Side-chain variation in a nanobody against a bacterial plasmid stabilization protein

The surface that this nanobody covered on its target, a bacterial plasmid stabilization protein, was mostly helical, with a short stretch of strand alongside. It mixed nonpolar side chains with many acidic ones and a few arginines. All structures and binding outcomes described here were computed predictions, and none was measured.

Target sequence: MKIIWSPTARSKTRQILEYISKDNTDAALALLDQFEEKVEELRQNPLVGRVLPETNNQSIREIVVRKNYGVIYEVFQNSIEILTVRHFRQDFSISKL

Starting nanobody: QVQLQESGGGLVQPGGSLRLSCAASGFTFSDYDISWVRQAPGEGREWVSTITGRLGLKYYADSVEGRFTIARDNVKNTLYLLMDSLKSDDTAVYYCARRDDSSFDEPSFYWGQGTQVTVSS

Here is the predicted structure of the unmutated complex.
């Protein structure tokens, strides 16, 4: 099972790291490690994330990292694509990827 | 025992270049995200760059994007930071860091001793 990080997911991750690291560098680095760990677990359990009903696509799912962050991904036959990452606030519409 | 040892710092003129190294031992180097973090006197720690473990994705802070390059040599267990177009604001002690797995709820890291980079005006 191949894991692919989209350019959007990489850009969002960088933005989150930059934002957090201004206040707490250790927390930013720990969060990145936890993103990587949770994404690696998808190799064994690709369907563990919740389905996002606004997408009308049961292959697009979200896992939660550290209660406040979502990793949105799509499951294919032989790969998982990490589509984006977000901080949970007022807006989690998939159309704003 | 996890060990990280930075080297390659020095005194350079503005516009100059340096290559920092971080020799790693005591863990499976390729499995871990490894980061560069810097600290100027009297300042907090500033994240500089990270390379992720298995996929080797590279991330840079806005202040260094386009000037610094992070690289990883998994055969030599060595992390690099190639710094170009150095400015006085880059003057700091540079550390490499890896997360400490034993402290899952409260983040902690293994740090090296640091290497001083000084960009003279």
């Amino acid at each position: 099972m191949k894991i692919i990080w989209s350019p959007t997911a990489r850009s969002k991750t960088r933005q989150i790291l930059e934002y957090i690291s201004k206040d707490n560098t250790d927390a930013a680095l720990a969060l990145l490690d936890q993103f990587e760990e949770k994404v690696e677990e998808l190799r064994q359990n690709p369907l563990v994330g919740r389905v996002l009903p606004e997408t009308n696509n049961q292959s697009i799912r979200e896992i939660v990292v550290r209660k406040n962050y979502g990793v949105i991904y799509e499951v294919f036959q032989n790969s998982i694509e990490i589509l984006t990452v977000r901080h949970f606030r007022q807006d989690f519409s998939i159309s704003k990827l | 025992q996890v060990q990280l040892q930075e080297s390659g710092g020095g005194l350079v003129q503005p516009g100059g270049s340096l290559r920092l190294s971080c020799a790693a031992s005591g863990f499976t180097f390729s499995d871990y995200d490894i980061s560069w973090v810097r600290q100027a006197p009297g300042e907090g720690r500033e994240w500089v760059s990270t390379i992720t473990g298995r996929l080797g994705l590279k991330y840079y802070a806005d202040s260094v994007e386009g000037r610094f390059t992070i690289a990883r040599d998994n055969v030599k267990n060595t992390l690099y930071l190639l710094m170009d177009s150095l400015k006085s604001d880059d003057t700091a002690v540079y550390y490499c860091a890896r997360r400490d797995d034993s402290s899952f709820d409260e983040p902690s890291f293994y740090w090296g001793q640091g290497t001083q980079v000084t960009v003279s005006s």

Residues were numbered sequentially along each chain, without an antibody numbering scheme. In the starting model, the binder's second complementarity-determining loop, CDR2, reached from the target's strand residues Ile3 and Trp5 onto the helices. CDR3 lay along the target between Asp26 and Glu37, and framework residues added both nonpolar contacts and salt bridges. Each round made one mutation in the parent, the best design up to that point, and compared the two.

Round 1 changed the binder's Phe109 to Lys in CDR3, where the ring had rested against target Asp26, Leu29 and Ala30. With lysine, the binder likely ranked below the parent. The variant could not be placed reliably on the target. Lysine might have seemed a partner for Asp26, but it presumably could not replace a broad nonpolar ring.

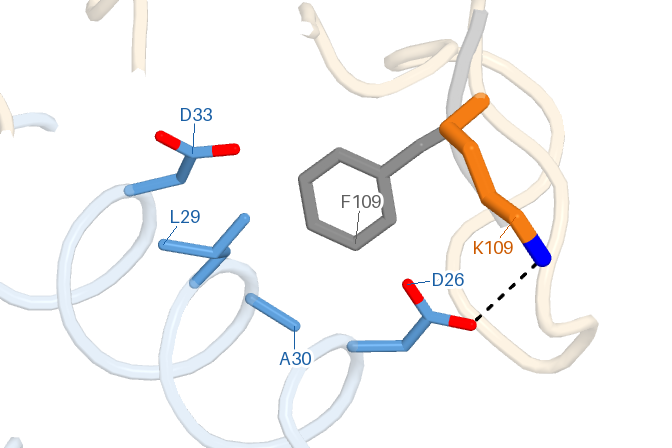
Phe109 to Lys, with the old side chain in gray, the new one in orange, and target Asp26, Leu29, Ala30 and Asp33 in blue. Each close-up shows one of several predicted models, with close polar atoms joined by dashes; the description keeps to bonds found in a majority of the models.

Round 2 changed Leu57 to Glu in CDR2, where the leucine had touched target Trp5 and Arg10. The variant was predicted to be less able to bind. No dependable binding geometry emerged. Although glutamate can pair with arginine, putting a charge against the tryptophan probably cost more than such a pair could repay.

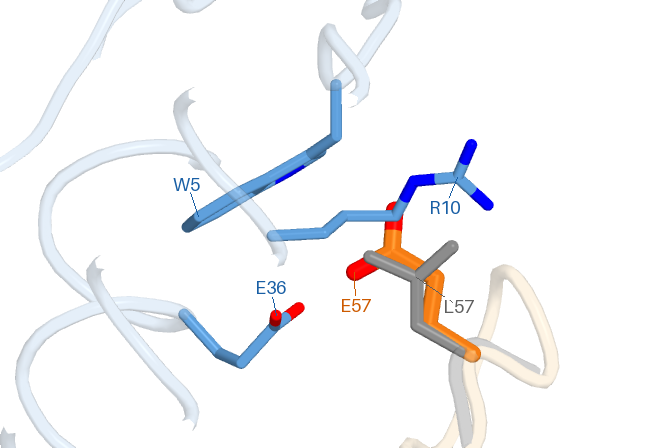
Leu57 to Glu, with the variant laid onto the parent's pose beside target Trp5, Arg10 and Glu36.

Round 3 changed the binder's Leu57 to Pro, again at the contact with target Trp5 and Arg10. The predicted effect on binding was detrimental. The arrangement of the complex was uncertain, but proline restricts the backbone and lacks an amide hydrogen, either of which could have disturbed CDR2.

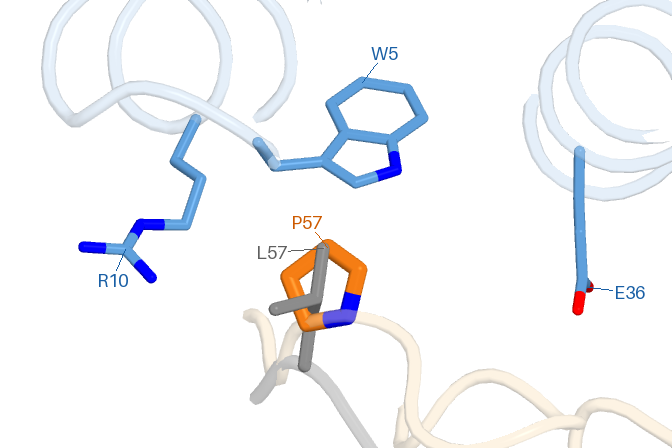
Leu57 to Pro, shown with target Trp5, Arg10 and Glu36.

Round 4 changed Leu55 to Val, shortening the CDR2 side chain that lay against target Ile3. In the prediction, this binder underperformed the parent. Its contacts could not be assigned with confidence, though valine may simply have been too short to reach the strand.

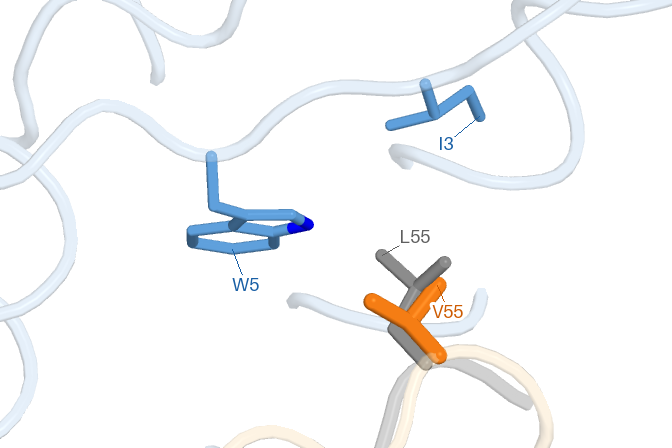
Leu55 to Val, shown with target Ile3 and Trp5.

Round 5 changed Thr50 to Ser in CDR2, where threonine had sat against target Leu32. With serine, the binder likely ranked above the parent, and the mutation was carried forward. Ser50 only grazed target Leu29 and Leu32, while Phe104 in CDR3 gained a contact with target Gln34. Removing a methyl group may have let the binder settle differently along the helix.

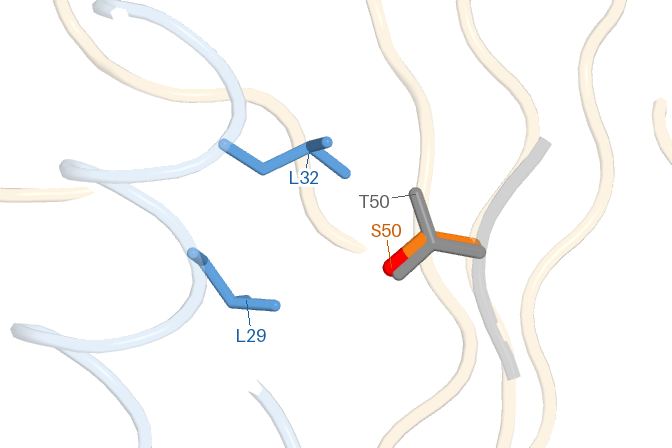
Thr50 to Ser, shown with target Leu29 and Leu32.

Round 6 changed Arg99 to Tyr in CDR3. The arginine had lain against target Ala30 and Asp33 and formed salt bridges with target Asp33 and Glu37. The variant was expected to be far less able to bind. It had no well-defined position on the target. Tyrosine removed the positive charge facing an acidic patch, and its rigid ring probably fitted poorly where a flexible chain had been.

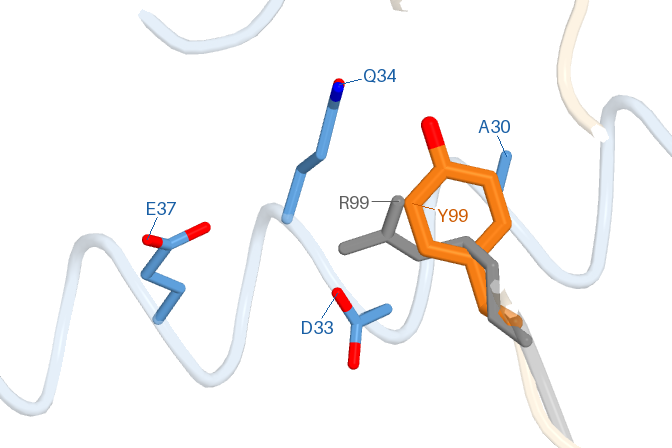
Arg99 to Tyr, shown with target Ala30, Asp33, Gln34 and Glu37.

Round 7 changed the binder's Leu57 to Ile. In the current parent, the leucine touched only target Trp5. The computed effect on binding was favorable, and this variant became the parent. Ile57 met both Trp5 and Arg10 of the target. Because the two isomers share size and nonpolar character, the gain probably came from shape, with isoleucine branching closer to the backbone.

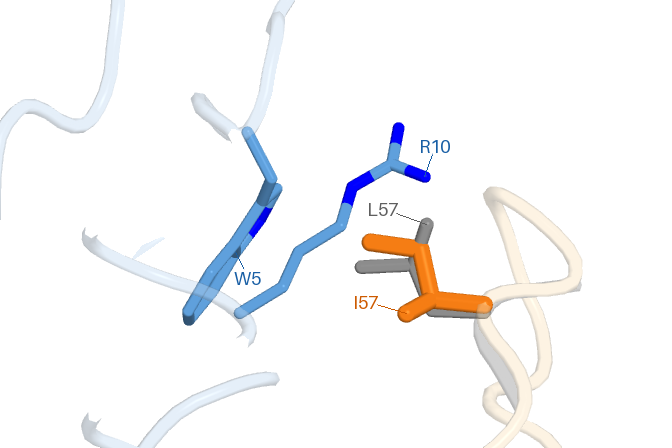
Leu57 to Ile, shown with target Trp5 and Arg10.

Round 8 changed Ile57 to Pro, replacing the CDR2 residue that now spanned target Trp5 and Arg10. As modelled, the binder underperformed the parent. Proline kept both contacts, but the binder's Leu55 lost touch with target Ile3. This suggested that a backbone constraint at one position had displaced a neighbor in the loop.

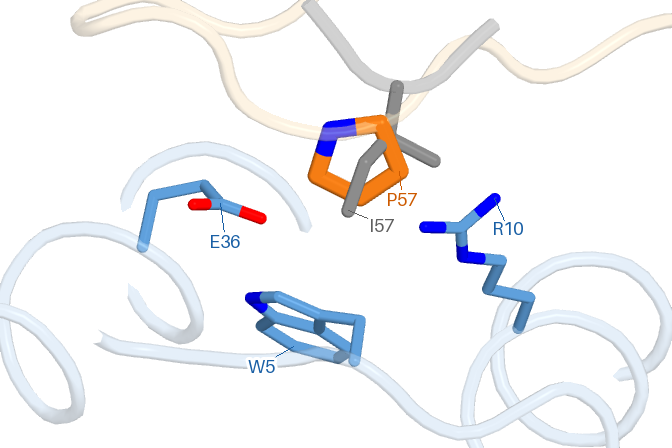
Ile57 to Pro, shown with target Trp5, Arg10 and Glu36.

Round 9 changed the binder's Ile57 to Trp at the same contact with target Trp5 and Arg10. With tryptophan, the binder likely ranked far below the parent. The new ring touched the same residues, so the contacts alone did not explain the drop. The site may have suited a medium aliphatic side chain much better than a bulky aromatic one.

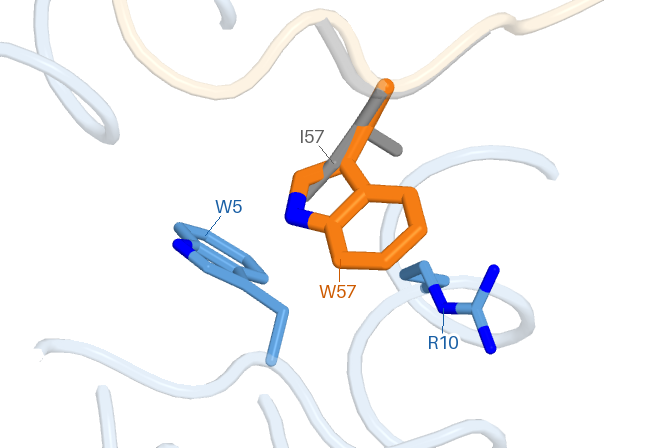
Ile57 to Trp, shown with target Trp5 and Arg10.

Round 10 changed Arg99 to Ala in CDR3. In this parent, the arginine contacted target Ala30 and Asp33 and formed a salt bridge with the latter. The variant was predicted to be less able to bind. Alanine still touched target Asp33, but the salt bridge and the Ala30 contact were gone. Together with the tyrosine result, this pointed to a need for a long, positive side chain.

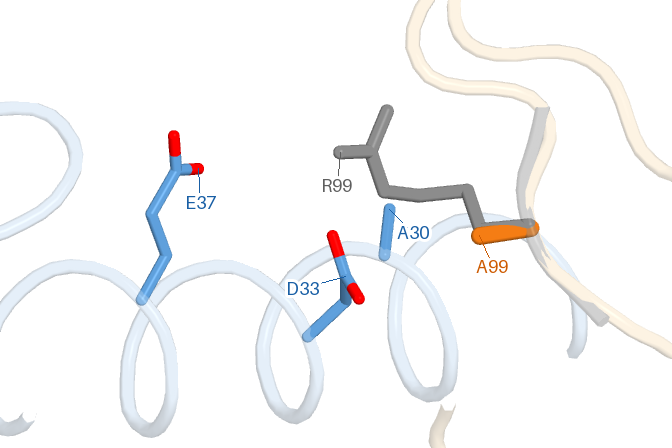
Arg99 to Ala, shown with target Ala30, Asp33 and Glu37.

Round 11 changed the binder's Asp33 to Gly in CDR1. This aspartate had sat close to the target's own Asp33 and to its Glu36. The predicted effect on binding was strongly favorable, and the mutation was kept. Gly33 made only a glancing contact with target Asp33, while the binder's Phe104 gained contacts with target Ala30 and Asp33. Removing the carboxylate probably relieved repulsion between like charges and let CDR3 lie more closely on the helix.

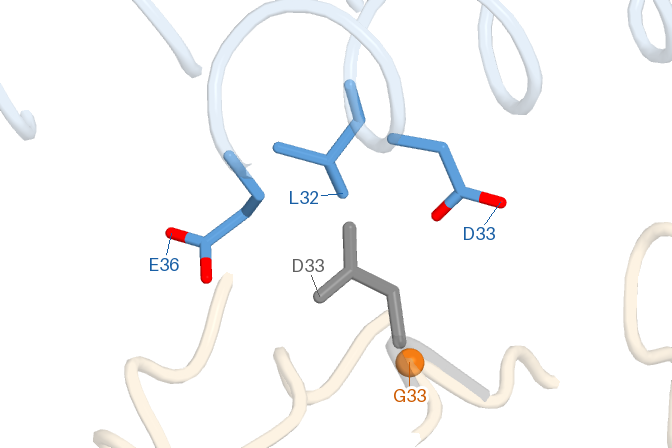
Binder Asp33 to Gly, shown with target Leu32, Asp33 and Glu36.

Round 12 changed Phe109 to Tyr, adding a hydroxyl to the CDR3 ring that then touched target Asp26 and Leu29. In the computed comparison, the binder underperformed the parent. Tyr109 stayed against Leu29 and formed a hydrogen bond to the backbone of target Ala30, but lost the contact with Asp26. The new bond apparently did not pay for the altered packing and for drawing a polar group out of water.

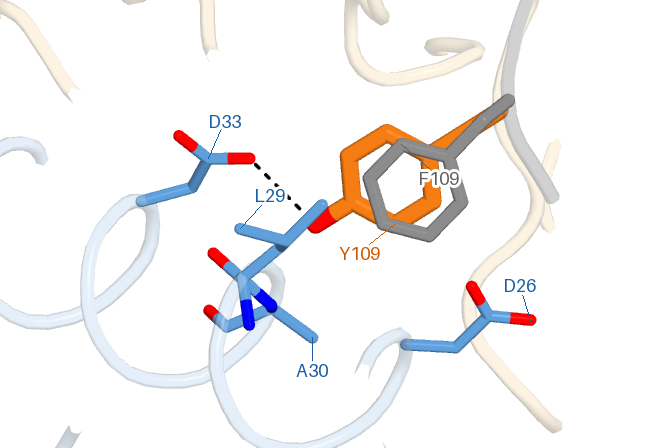
Phe109 to Tyr, shown with target Asp26, Leu29, Ala30 and Asp33.

Round 13 changed Asp105 to Ile in CDR3, where the aspartate had formed a salt bridge with Arg66 in a target loop. With isoleucine, the binder likely ranked below the parent. Ile105 found no consistent partner, and the binder's Phe104 lost its contacts with target Ala30, Asp33 and Gln34. The binder's Arg99 gained a salt bridge with target Glu37, which was apparently too little to compensate.

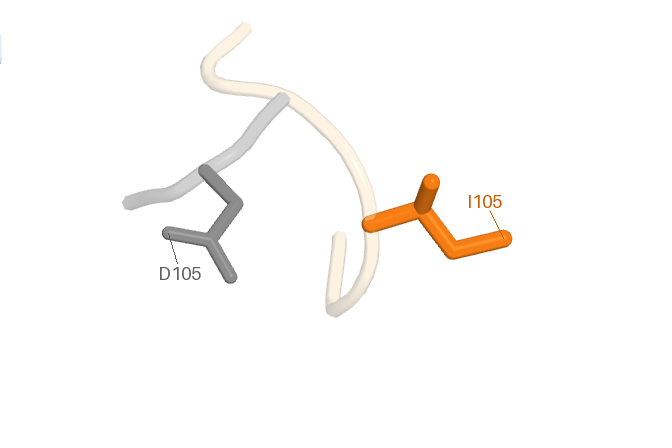
Asp105 to Ile, with the parent laid onto the variant's pose and no target residue near enough to be drawn.

Round 14 changed the binder's Asp105 to Gly, removing the side chain that paired with target Arg66. The variant was expected to be less able to bind. Glycine made no lasting contact, and the binder's Phe104 again left target Ala30, Asp33 and Gln34, although its Phe109 gained a contact with Ala30. Since a large and a minimal replacement behaved alike, the salt bridge probably helped hold CDR3 in place.

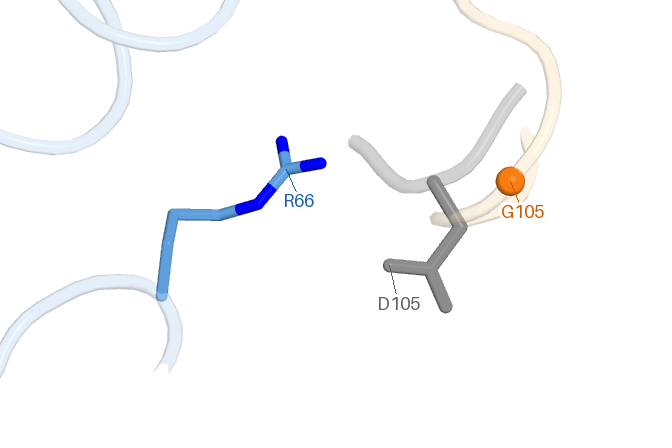
Asp105 to Gly, shown with target Arg66.

Round 15 changed Arg54 to Gln in CDR2, where the arginine had leaned on target Glu40. The modelled effect on binding was neutral, and the parent was retained. Glutamine kept the same contact. The arginine had formed no salt bridge there, so its charge probably contributed little.

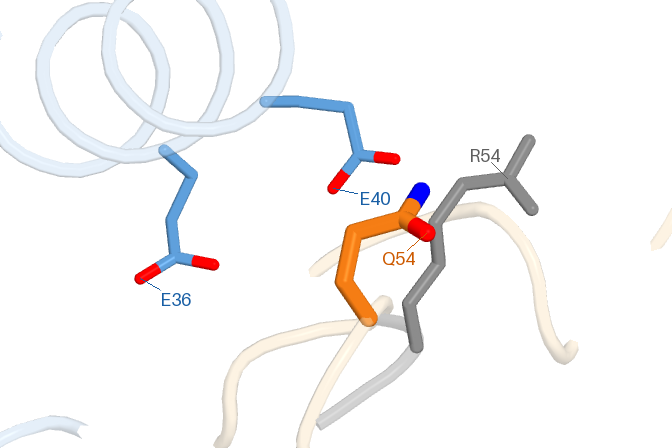
Arg54 to Gln, shown with target Glu36 and Glu40.

Round 16 changed Tyr59 to Lys in CDR2. The tyrosine had nestled among target Arg10, Thr13, Arg14, Leu17 and Leu32. The binder was predicted to underperform the parent by a wide margin. No trustworthy model of the complex resulted. Lysine presumably gave up the ring's broad packing while bringing a positive charge toward the target's arginines.

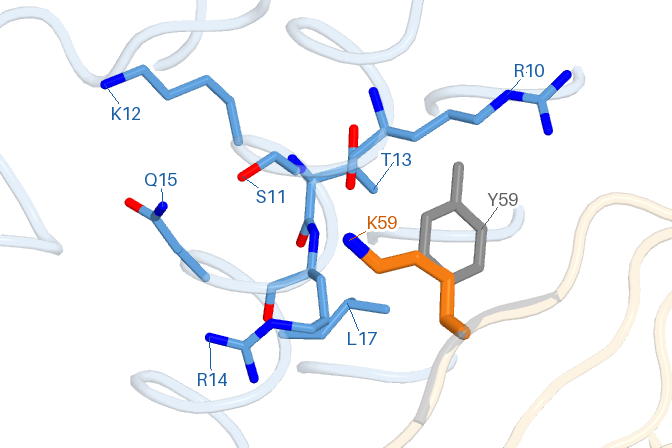
Tyr59 to Lys, with the variant laid onto the parent's pose beside target Arg10, Ser11, Lys12, Thr13, Arg14, Gln15 and Leu17.

Round 17 changed Pro107 to Val in CDR3, where proline had touched target Asp26 and Ala30. With valine, the binder likely ranked alongside the parent, which was retained. Val107 kept both contacts. The binder's Phe104 traded target Ala30 and Asp33 for a contact with Lys38 and a backbone hydrogen bond with Gln34, and its Arg99 gained a salt bridge with target Glu37. These gains and losses appeared to cancel.

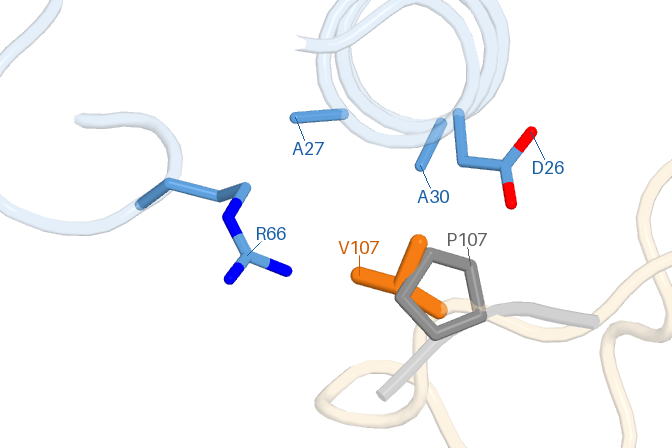
Pro107 to Val, shown with target Asp26, Ala27, Ala30 and Arg66.

The highest-ranked design of the series was the parent established in round 11, which carried Thr50 to Ser, Leu57 to Ile and Asp33 to Gly. It was predicted to bind far better than the starting nanobody, and its interface was modelled with confidence.

Final nanobody: QVQLQESGGGLVQPGGSLRLSCAASGFTFSDYGISWVRQAPGEGREWVSSITGRLGIKYYADSVEGRFTIARDNVKNTLYLLMDSLKSDDTAVYYCARRDDSSFDEPSFYWGQGTQVTVSS

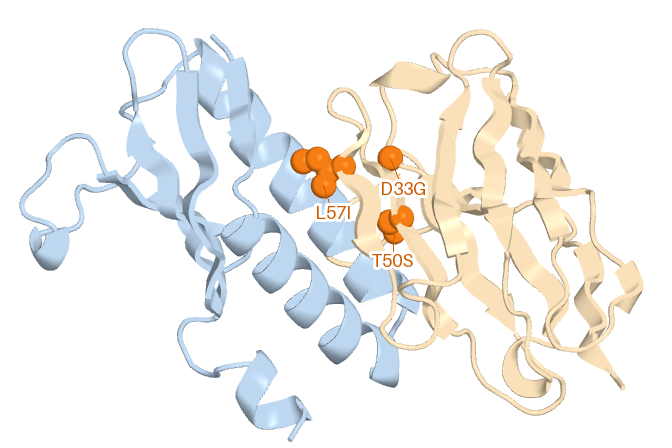
The whole final complex, with the target in pale blue, the binder in pale orange, and the side chains that differ from the start as orange spheres.

Overall, the predictions favored a binder that combined well-fitted nonpolar side chains with charges complementary to the target's. In CDR2, they favored the aromatic Tyr59 against the helices, leucine at position 55 against target Ile3, isoleucine at 57 against target Trp5 and Arg10, and the small serine at 50. In CDR3, they favored phenylalanine at 109 against target Leu29, the positive Arg99 opposite target Asp33, and the negative Asp105 opposite target Arg66, a pairing that seemed to support the packing of Phe104. Framework residues Arg45, Trp47 and Asp62 also contacted the target but were never varied, while binder positions 54 and 107 tolerated glutamine and valine, respectively.

The predictions disfavored an acidic side chain at binder position 33, where glycine did far better beside the target's acidic helix. They also disfavored glutamate or proline at 57, a shorter side chain at 55, polar replacements at 109, and loss of the charge at 99 or 105. The largest predicted penalties came from tryptophan at 57, lysine at 59 and tyrosine at 99.